# A nanobody against a Gamaleyavirus IrrE N-terminal-like domain-containing protein

The starting design is a nanobody (VHH) modelled against an IrrE N-terminal-like domain-containing protein from Gamaleyavirus, of which the sequence here may be a single domain. All structures and binding outcomes come from computation, and none has been measured.

Target sequence: MKLNTSPYPVQLEVVHDWSTFSKKYKKAKGIEPEDGSKGITSLLPNGSVLIYAKDNDPITLVHELNHFCIYTFGLIGLPINDESSEAYCYYMDSLLNQVLKYEP

Starting nanobody: QVQLVESGGGLVRPGGSLRLSCAASGSTVSDYFMGWYRQAPGKQRELVARIFSDGSTLYADSVKGRFTISRDNAKNAVYLQMNSLKPEDTAVYYCNAIDTELPLLQYWGQGTQVTVSS

Backbone model:
Amino acid sequence: MKLNTSPYPVQLEVVHDWSTFSKKYKKAKGIEPEDGSKGITSLLPNGSVLIYAKDNDPITLVHELNHFCIYTFGLIGLPINDESSEAYCYYMDSLLNQVLKYEP
Amino acid sequence: QVQLVESGGGLVRPGGSLRLSCAASGSTVSDYFMGWYRQAPGKQRELVARIFSDGSTLYADSVKGRFTISRDNAKNAVYLQMNSLKPEDTAVYYCNAIDTELPLLQYWGQGTQVTVSS
């Protein structure tokens, strides 16, 4: 599923099955991903992010989404500190809301 | 691991142009997400432009249509062409490299001053 990443200009897609992940990863990077992980956060050559979270495991999703938030703040030049912590936490909240509401 | 040195800053009148250069050493620019940031007095540093490893680009809304980031792999350099400059563009401009595997690992140049004034 593609997530709404506003206000930051970093595209994000989350996939839950290995076949879909490996196909998208190979198309973007030209190599096979290493199998065996429950979660993967991949920076693609166009600056977008592809997350694998096996079977939509909630703990794996949270872990990988934190990788995405850390990358996004680094890309836009927003440091991670006391002044930015609320922006980080609210952004993580917005992503979690989309993922948690994805299941019918 | 990569060292970055900016050049090309200076004083220019509104409506003028400048071209900033970022010379990289120690690593190849195509292995990084390269970019330009700026910081005006009393303001937070902000992203101006990014060039990704596949050559796609990203611009701040305030500079779209006026600024162009480019990369020359043979010269191991990144450029920022700044056209239609405004007083609001006055800042120190920094070259930046983001490691594609560890994006908290960033490298910064020393900065070059751009002043847009009558």

Numbering is sequential along each chain and follows no antibody scheme. The nanobody's CDR2 lies against the target loop containing Pro45 and Asn46, while Phe33 of CDR1 covers the neighboring target residues Leu43 and Gly47. Framework residues Tyr37 and Leu47 meet a helix end on the target, around Gly74, Leu75 and Ile76. CDR3 reaches the target's Leu43, Ile70 and Tyr71 and forms a salt bridge with its Lys29.

Each trial mutates the nanobody and is compared with the reference, the best design up to that point.

## The CDR3 edge and the CDR2 strands

Trial 1 makes T100I in CDR3, where the threonine only grazes target Leu43. Predicted binding is essentially unchanged, and the reference stays. Isoleucine makes the same marginal contact, so its extra hydrophobicity probably has little to work on.

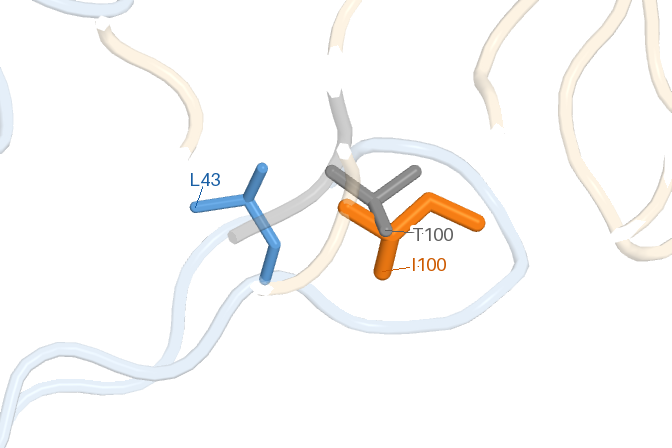
T100I beside target Leu43, with the old side chain in gray, the new one in orange and target residues in blue. Only one of the repeated predictions is pictured each time, with dashes for its possible hydrogen bonds; the description keeps to bonds found in a majority of the models.

Trial 2 makes L58G, removing a CDR2 side chain that rests on target Pro9. The modelled interaction gets weaker, and the mutation is dropped. Glycine has no steady contact with the target, and the nanobody's Ser53 and Gln106 each lose a hydrogen bond. The leucine likely supplies useful nonpolar contact, and glycine may also loosen the strand.

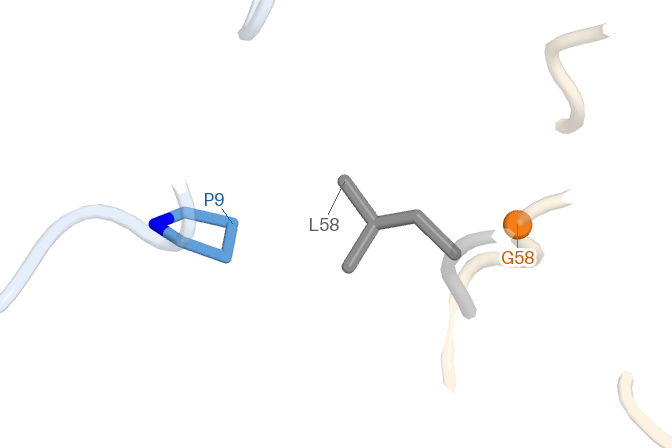
L58G with target Pro9.

In trial 3, R50H replaces a CDR2 arginine that lies against target Leu75 and hydrogen-bonds to its backbone. This is predicted to boost binding, and the variant becomes the reference. Histidine keeps the Leu75 contact without the hydrogen bond. The nanobody's Ile98 and Leu102 gain contact with target Tyr71 and His67, respectively, while its Pro103 leaves target Leu43 and Tyr71. A compact, mostly neutral ring may suit this nonpolar spot better than a long, charged chain.

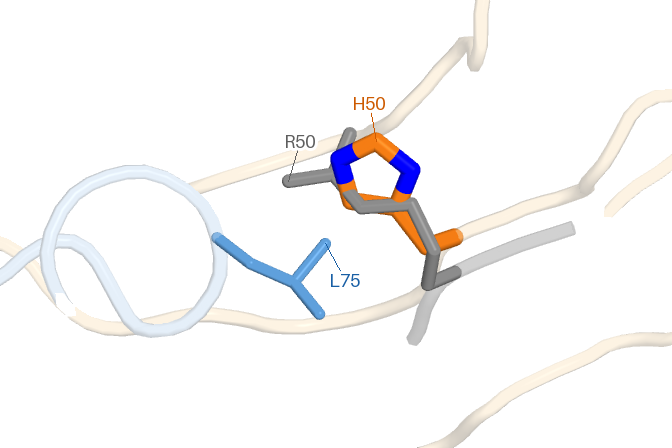
R50H with target Leu75.

Trial 4 pairs S56T with L58F in CDR2, where the serine brushes target Asn46 and the leucine meets target Pro9. The pair is computed to be unfavorable and is not kept. Thr56 makes fuller contact with Asn46 and Phe58 still reaches Pro9, but the nanobody's Tyr37 loses its hydrogen bond to target Gly74. The added bulk may disturb the fit, though neither mutation can be singled out.

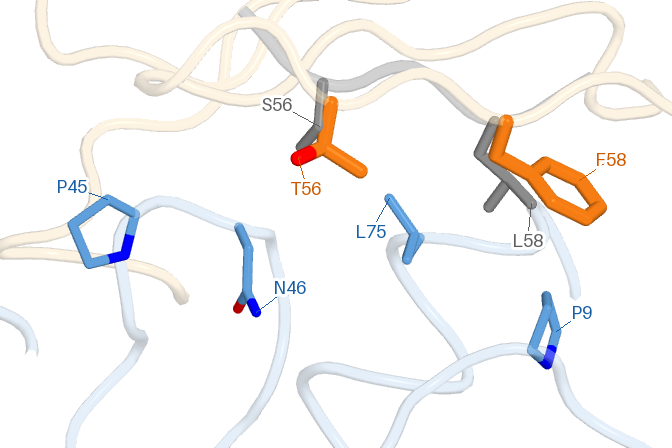
S56T and L58F with target Pro9, Pro45, Asn46 and Leu75.

## The helix face and the adjoining strands

Trial 5 combines L104A and Q106H in CDR3. In the reference, the leucine contacts target Leu43 and Tyr71, and the glutamine sits against target Gly74, hydrogen-bonding to its backbone. The modelled interaction gets stronger, so both mutations are carried forward. Ala104 only skims target Ile70, and His106 stays against Gly74 without the hydrogen bond. The nanobody's Pro103 returns to Leu43 and Tyr71, perhaps because the smaller neighbor leaves it room, but the two mutations share the credit.

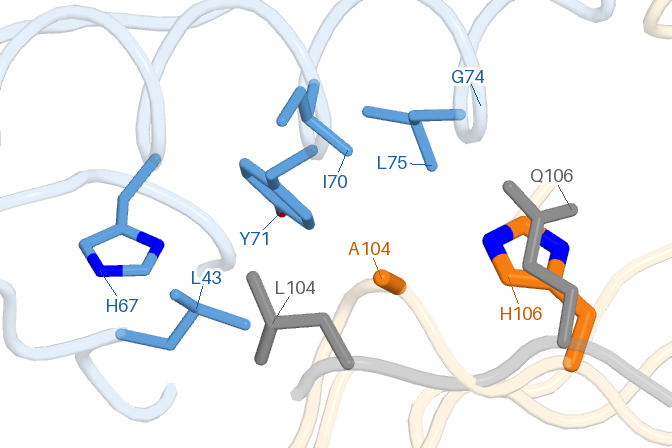
L104A and Q106H with target residues including Leu43, Ile70, Tyr71 and Gly74.

Trial 6 tests F33L, changing the CDR1 ring that spans target Leu43, Gly47 and Tyr71. It is predicted to diminish binding sharply and is discarded. Leucine keeps Leu43 and Tyr71 but misses Gly47, and the pose shifts. The nanobody's Thr100 gains hydrogen bonds to target Lys29 and Leu43, while its Tyr37 loses hold of target Leu75 and Gly77. A broad, flat ring seems necessary to fill this site and seat the framework.

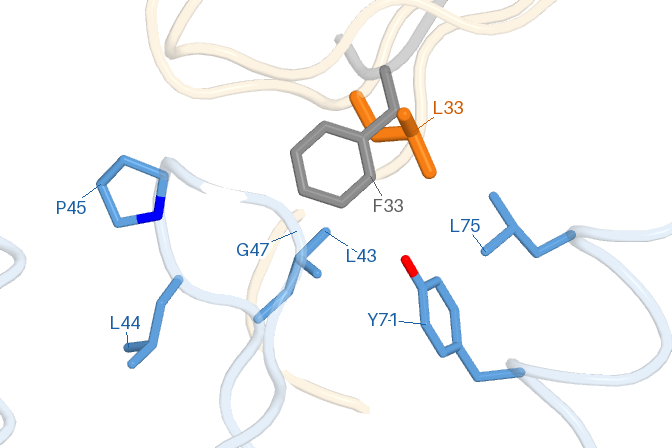
F33L with target residues including Leu43, Gly47, Tyr71 and Leu75.

Trial 7 brings together F52Y and L58K in CDR2. The phenylalanine touches target Asn46, Gly47 and Leu75, and the leucine touches target Pro9. The combination is computed to be strongly unfavorable, leaving the reference in place. Tyr52 picks up target Pro45 but loses Leu75, and Lys58 finds no stable partner. The nanobody's Ser53 also loses its backbone hydrogen bond to Pro45. Either mutation could be responsible, since both put a polar group at a nonpolar contact.

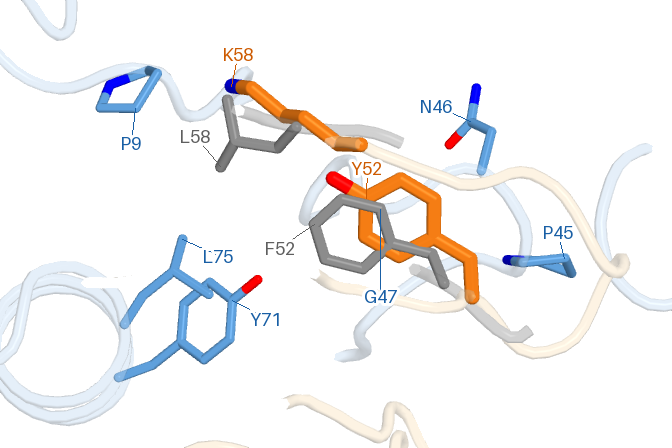
F52Y and L58K with target residues including Pro9, Pro45, Asn46, Gly47 and Leu75.

Trial 8 couples F52Y, at that same Asn46, Gly47 and Leu75 site, with D54V. The nanobody's Asp54 contacts target Pro45 and Asn46 and shares a backbone hydrogen bond with Pro45. The modelled interaction gets much weaker, and neither mutation is kept. Valine preserves the aspartate's contacts, whereas tyrosine again loses Leu75. The repeat casts suspicion on the added hydroxyl, although F52Y is not tested alone.

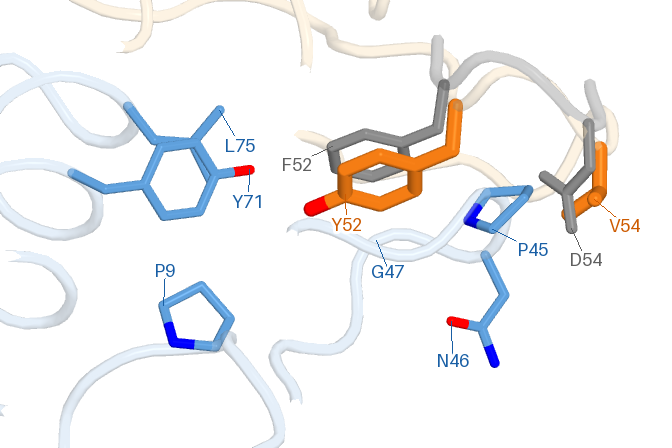
F52Y and D54V with target residues including Pro45, Asn46, Gly47 and Leu75.

## CDR3 and the CDR2 turn

Trial 9 makes P103L, where the CDR3 proline nestles against target Leu43 and Tyr71. The effect is computed to be neutral, so the proline stays. Leucine keeps Leu43 and trades Tyr71 for target Thr41 and His67, which suggests that the site can take nonpolar side chains of different shapes.

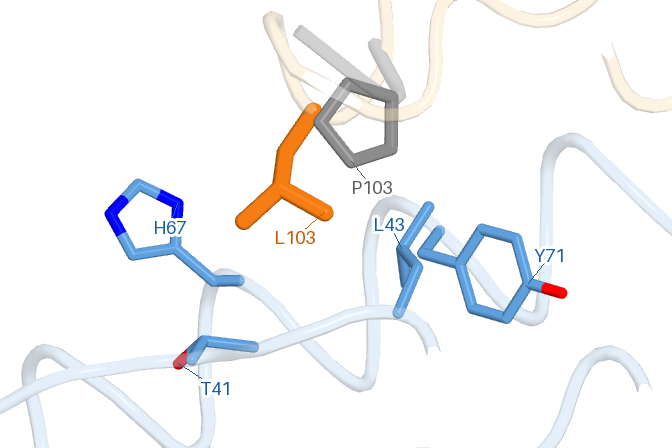
P103L with target Thr41, Leu43, His67 and Tyr71.

Trial 10 introduces S53T and T100P. The CDR2 serine touches target Pro45 and forms a backbone hydrogen bond with it, while the CDR3 threonine lightly touches target Leu43. Together they are computed to be favorable, giving a new reference. Thr53 keeps the backbone bond and adds further hydrogen bonding to the Pro45 backbone. Pro100 remains peripheral, and the nanobody's Glu101 regains a salt bridge with target Lys29. Threonine may secure the turn and proline may stiffen CDR3, but their contributions cannot be separated.

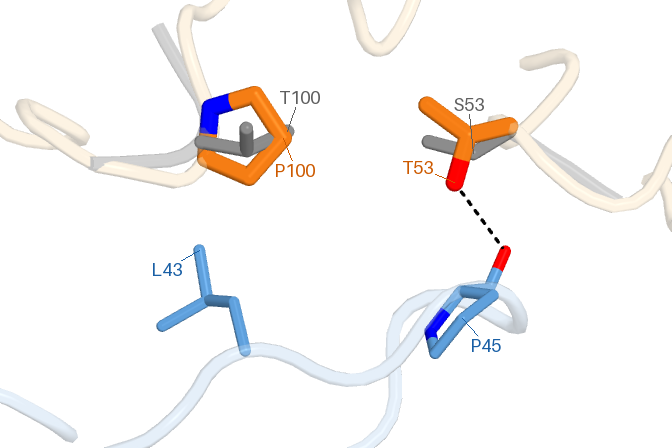
S53T and T100P with target Leu43 and Pro45.

Trial 11 follows with T53P, replacing the threonine that hydrogen-bonds to the backbone of target Pro45. Proline here is predicted to diminish binding and is set aside. It touches Pro45 but makes no hydrogen bond to it, and the nanobody's Phe52 slips off target Leu75. The likely cause is that proline lacks both the backbone NH and the hydroxyl that serine and threonine offer.

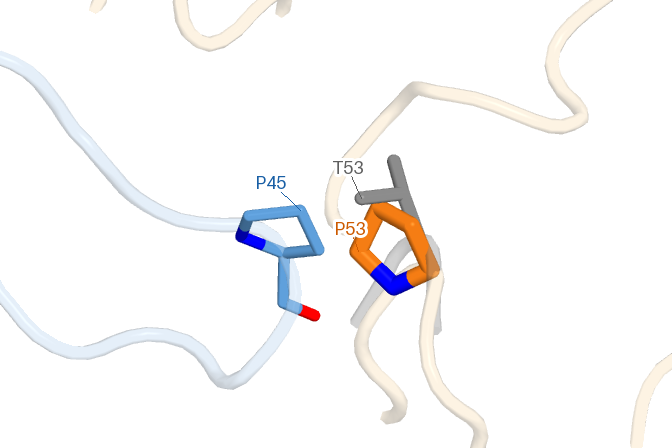
T53P with target Pro45.

Trial 12 joins S56G in CDR2 to I98P in CDR3. The serine has only glancing contact with target Pro45 and Asn46, as does the isoleucine with target Leu75. The result is computed to be highly unfavorable and is not retained. No reliable binding pose emerges, so contacts cannot explain it. Glycine could loosen CDR2, or proline could distort the base of CDR3.

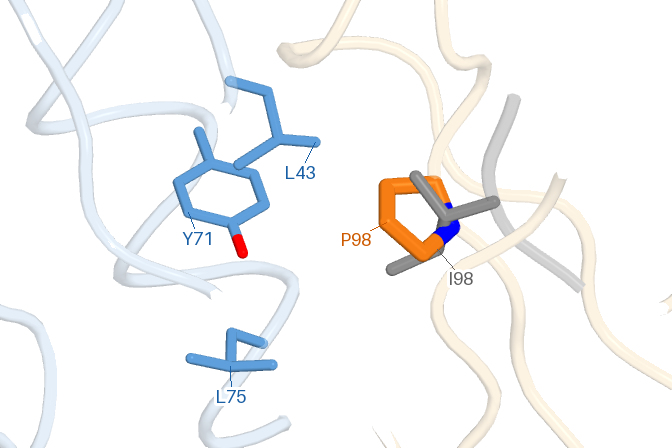
I98P with target Leu43, Tyr71 and Leu75.

## Around Gly74, Leu75 and the Pro45 loop of the target

Trial 13 combines F52I and H106E. The nanobody's phenylalanine links target Asn46, Gly47 and Leu75, and its histidine lies against target Gly74. The pair is predicted to diminish binding greatly and is dropped. The nanobody can no longer be placed with confidence. Isoleucine may fail to cover the ring's footprint, or glutamate may be repelled by the backbone carbonyls at the helix end.

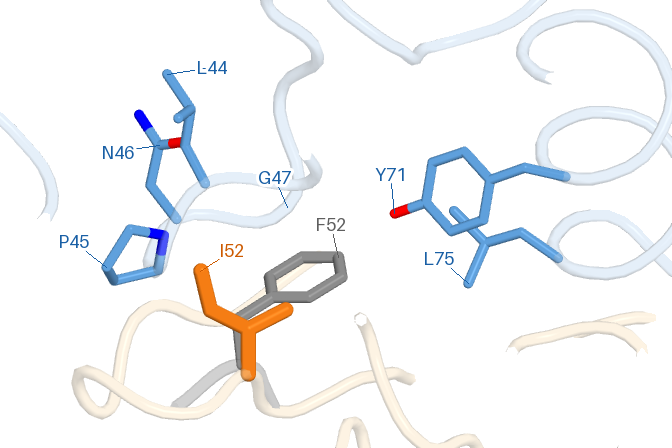
F52I, laid onto the reference pose, with target residues including Asn46, Gly47 and Leu75.

Trial 14 makes E101M and H106R in CDR3, replacing the salt-bridge partner of target Lys29 and the ring beside target Gly74. The modelled interaction weakens, and the reference stands. Methionine only grazes target Tyr25 and Lys29. Arginine hydrogen-bonds to the backbone of target Tyr71 and Gly74, but the nanobody's Pro103 loses Tyr71. The new bonds may not repay the lost salt bridge, or arginine may itself disturb the fit.

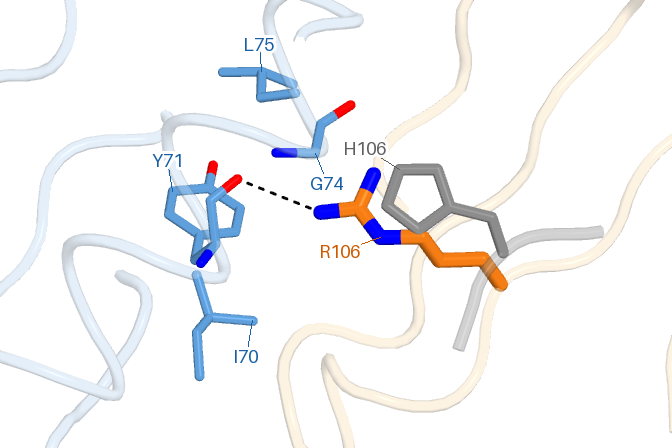
H106R with target Ile70, Tyr71, Gly74 and Leu75.

In trial 15, H50F and L58Y change the CDR2 residues touching target Leu75 and Pro9, respectively. This is computed to be unfavorable, and both are left behind. Each new ring keeps its partner, but the nanobody's Phe52 loses Leu75 and its Tyr37 loses target Gly77. One or both larger side chains may crowd their neighbors.

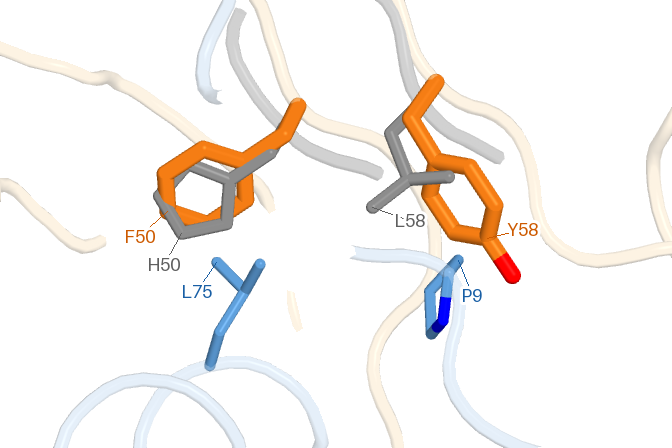
H50F and L58Y with target Pro9 and Leu75.

Trial 16 pairs D54L with L58V. The aspartate lies along target Pro45 and Asn46, with a backbone hydrogen bond to Pro45, and the leucine meets target Pro9. The mutations are predicted to diminish binding and are not adopted. Both new residues preserve those contacts, though the nanobody's Phe33 loses target Gly47. The contacts offer little explanation; aspartate may simply suit the turn better.

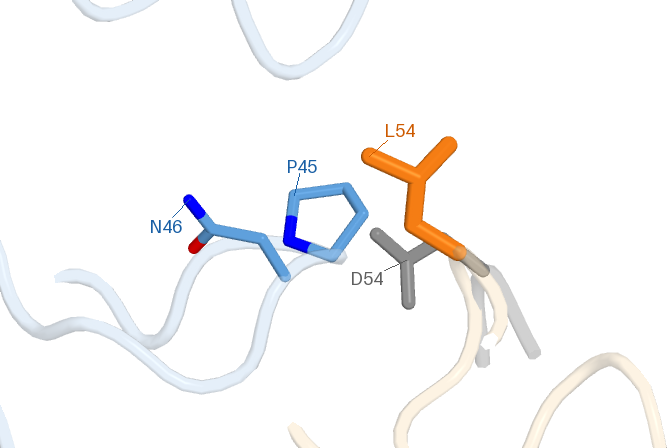
D54L with target Pro45 and Asn46.

Trial 17 makes F33E and P100W. The CDR1 phenylalanine covers target Leu43, Gly47 and Tyr71, while the CDR3 proline only skirts Leu43. The modelled interaction becomes far weaker, and the variant is discarded. No dependable pose is found. Placing a charge in the nonpolar site of Phe33 is a plausible cause, given how poorly even leucine fares there, but the bulky tryptophan may contribute.

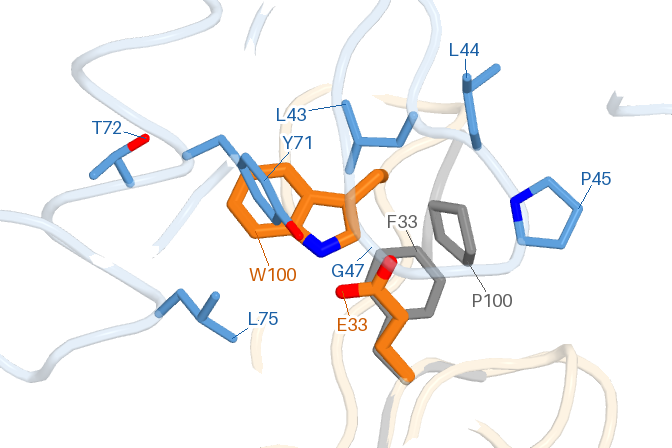
F33E and P100W, laid onto the reference pose, with target residues including Leu43, Gly47 and Tyr71.

## The interface as a whole

The best design is the reference from trial 10, carrying R50H, S53T, T100P, L104A and Q106H. It is predicted to bind far better than the starting design, and its interface is modelled with confidence.

Final nanobody: QVQLVESGGGLVRPGGSLRLSCAASGSTVSDYFMGWYRQAPGKQRELVAHIFTDGSTLYADSVKGRFTISRDNAKNAVYLQMNSLKPEDTAVYYCNAIDPELPALHYWGQGTQVTVSS

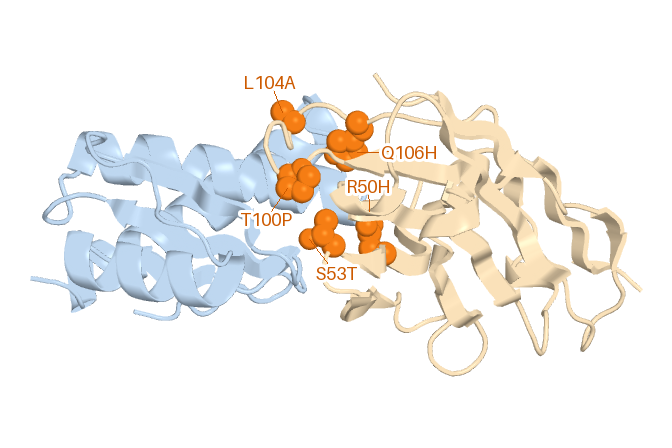
The final complex, with the target in pale blue, the nanobody in pale orange and the side chains that differ from the start as orange spheres.

The predictions favor close nonpolar coverage of the target's Leu43, Gly47, Tyr71 and Leu75. On the nanobody, this means phenylalanine at 33 and, on less direct evidence, at 52, with a compact histidine at 50 and proline or leucine at 103. Framework Tyr37, Gln44 and Leu47, which are never mutated, meet the target stretch from Leu75 to Pro79.

Around that center, the predictions favor a small hydroxyl-bearing residue with a free backbone NH at nanobody position 53, facing target Pro45, and leucine at 58 against target Pro9. Asp54 in the turn, Glu101 opposite target Lys29, and the Pro100, Ala104 and His106 of CDR3 are also preferred, though only on evidence from paired mutations.

The clearest things to avoid in the nanobody, by these predictions, are shrinking the ring at 33, stripping the side chain from 58 and placing proline at 53. Replacing Phe52 or putting proline at 98 also looks risky. Extra hydrophobic bulk at the rim brings no computed gain, and new hydrogen bonds do not rescue designs that lose the central contacts.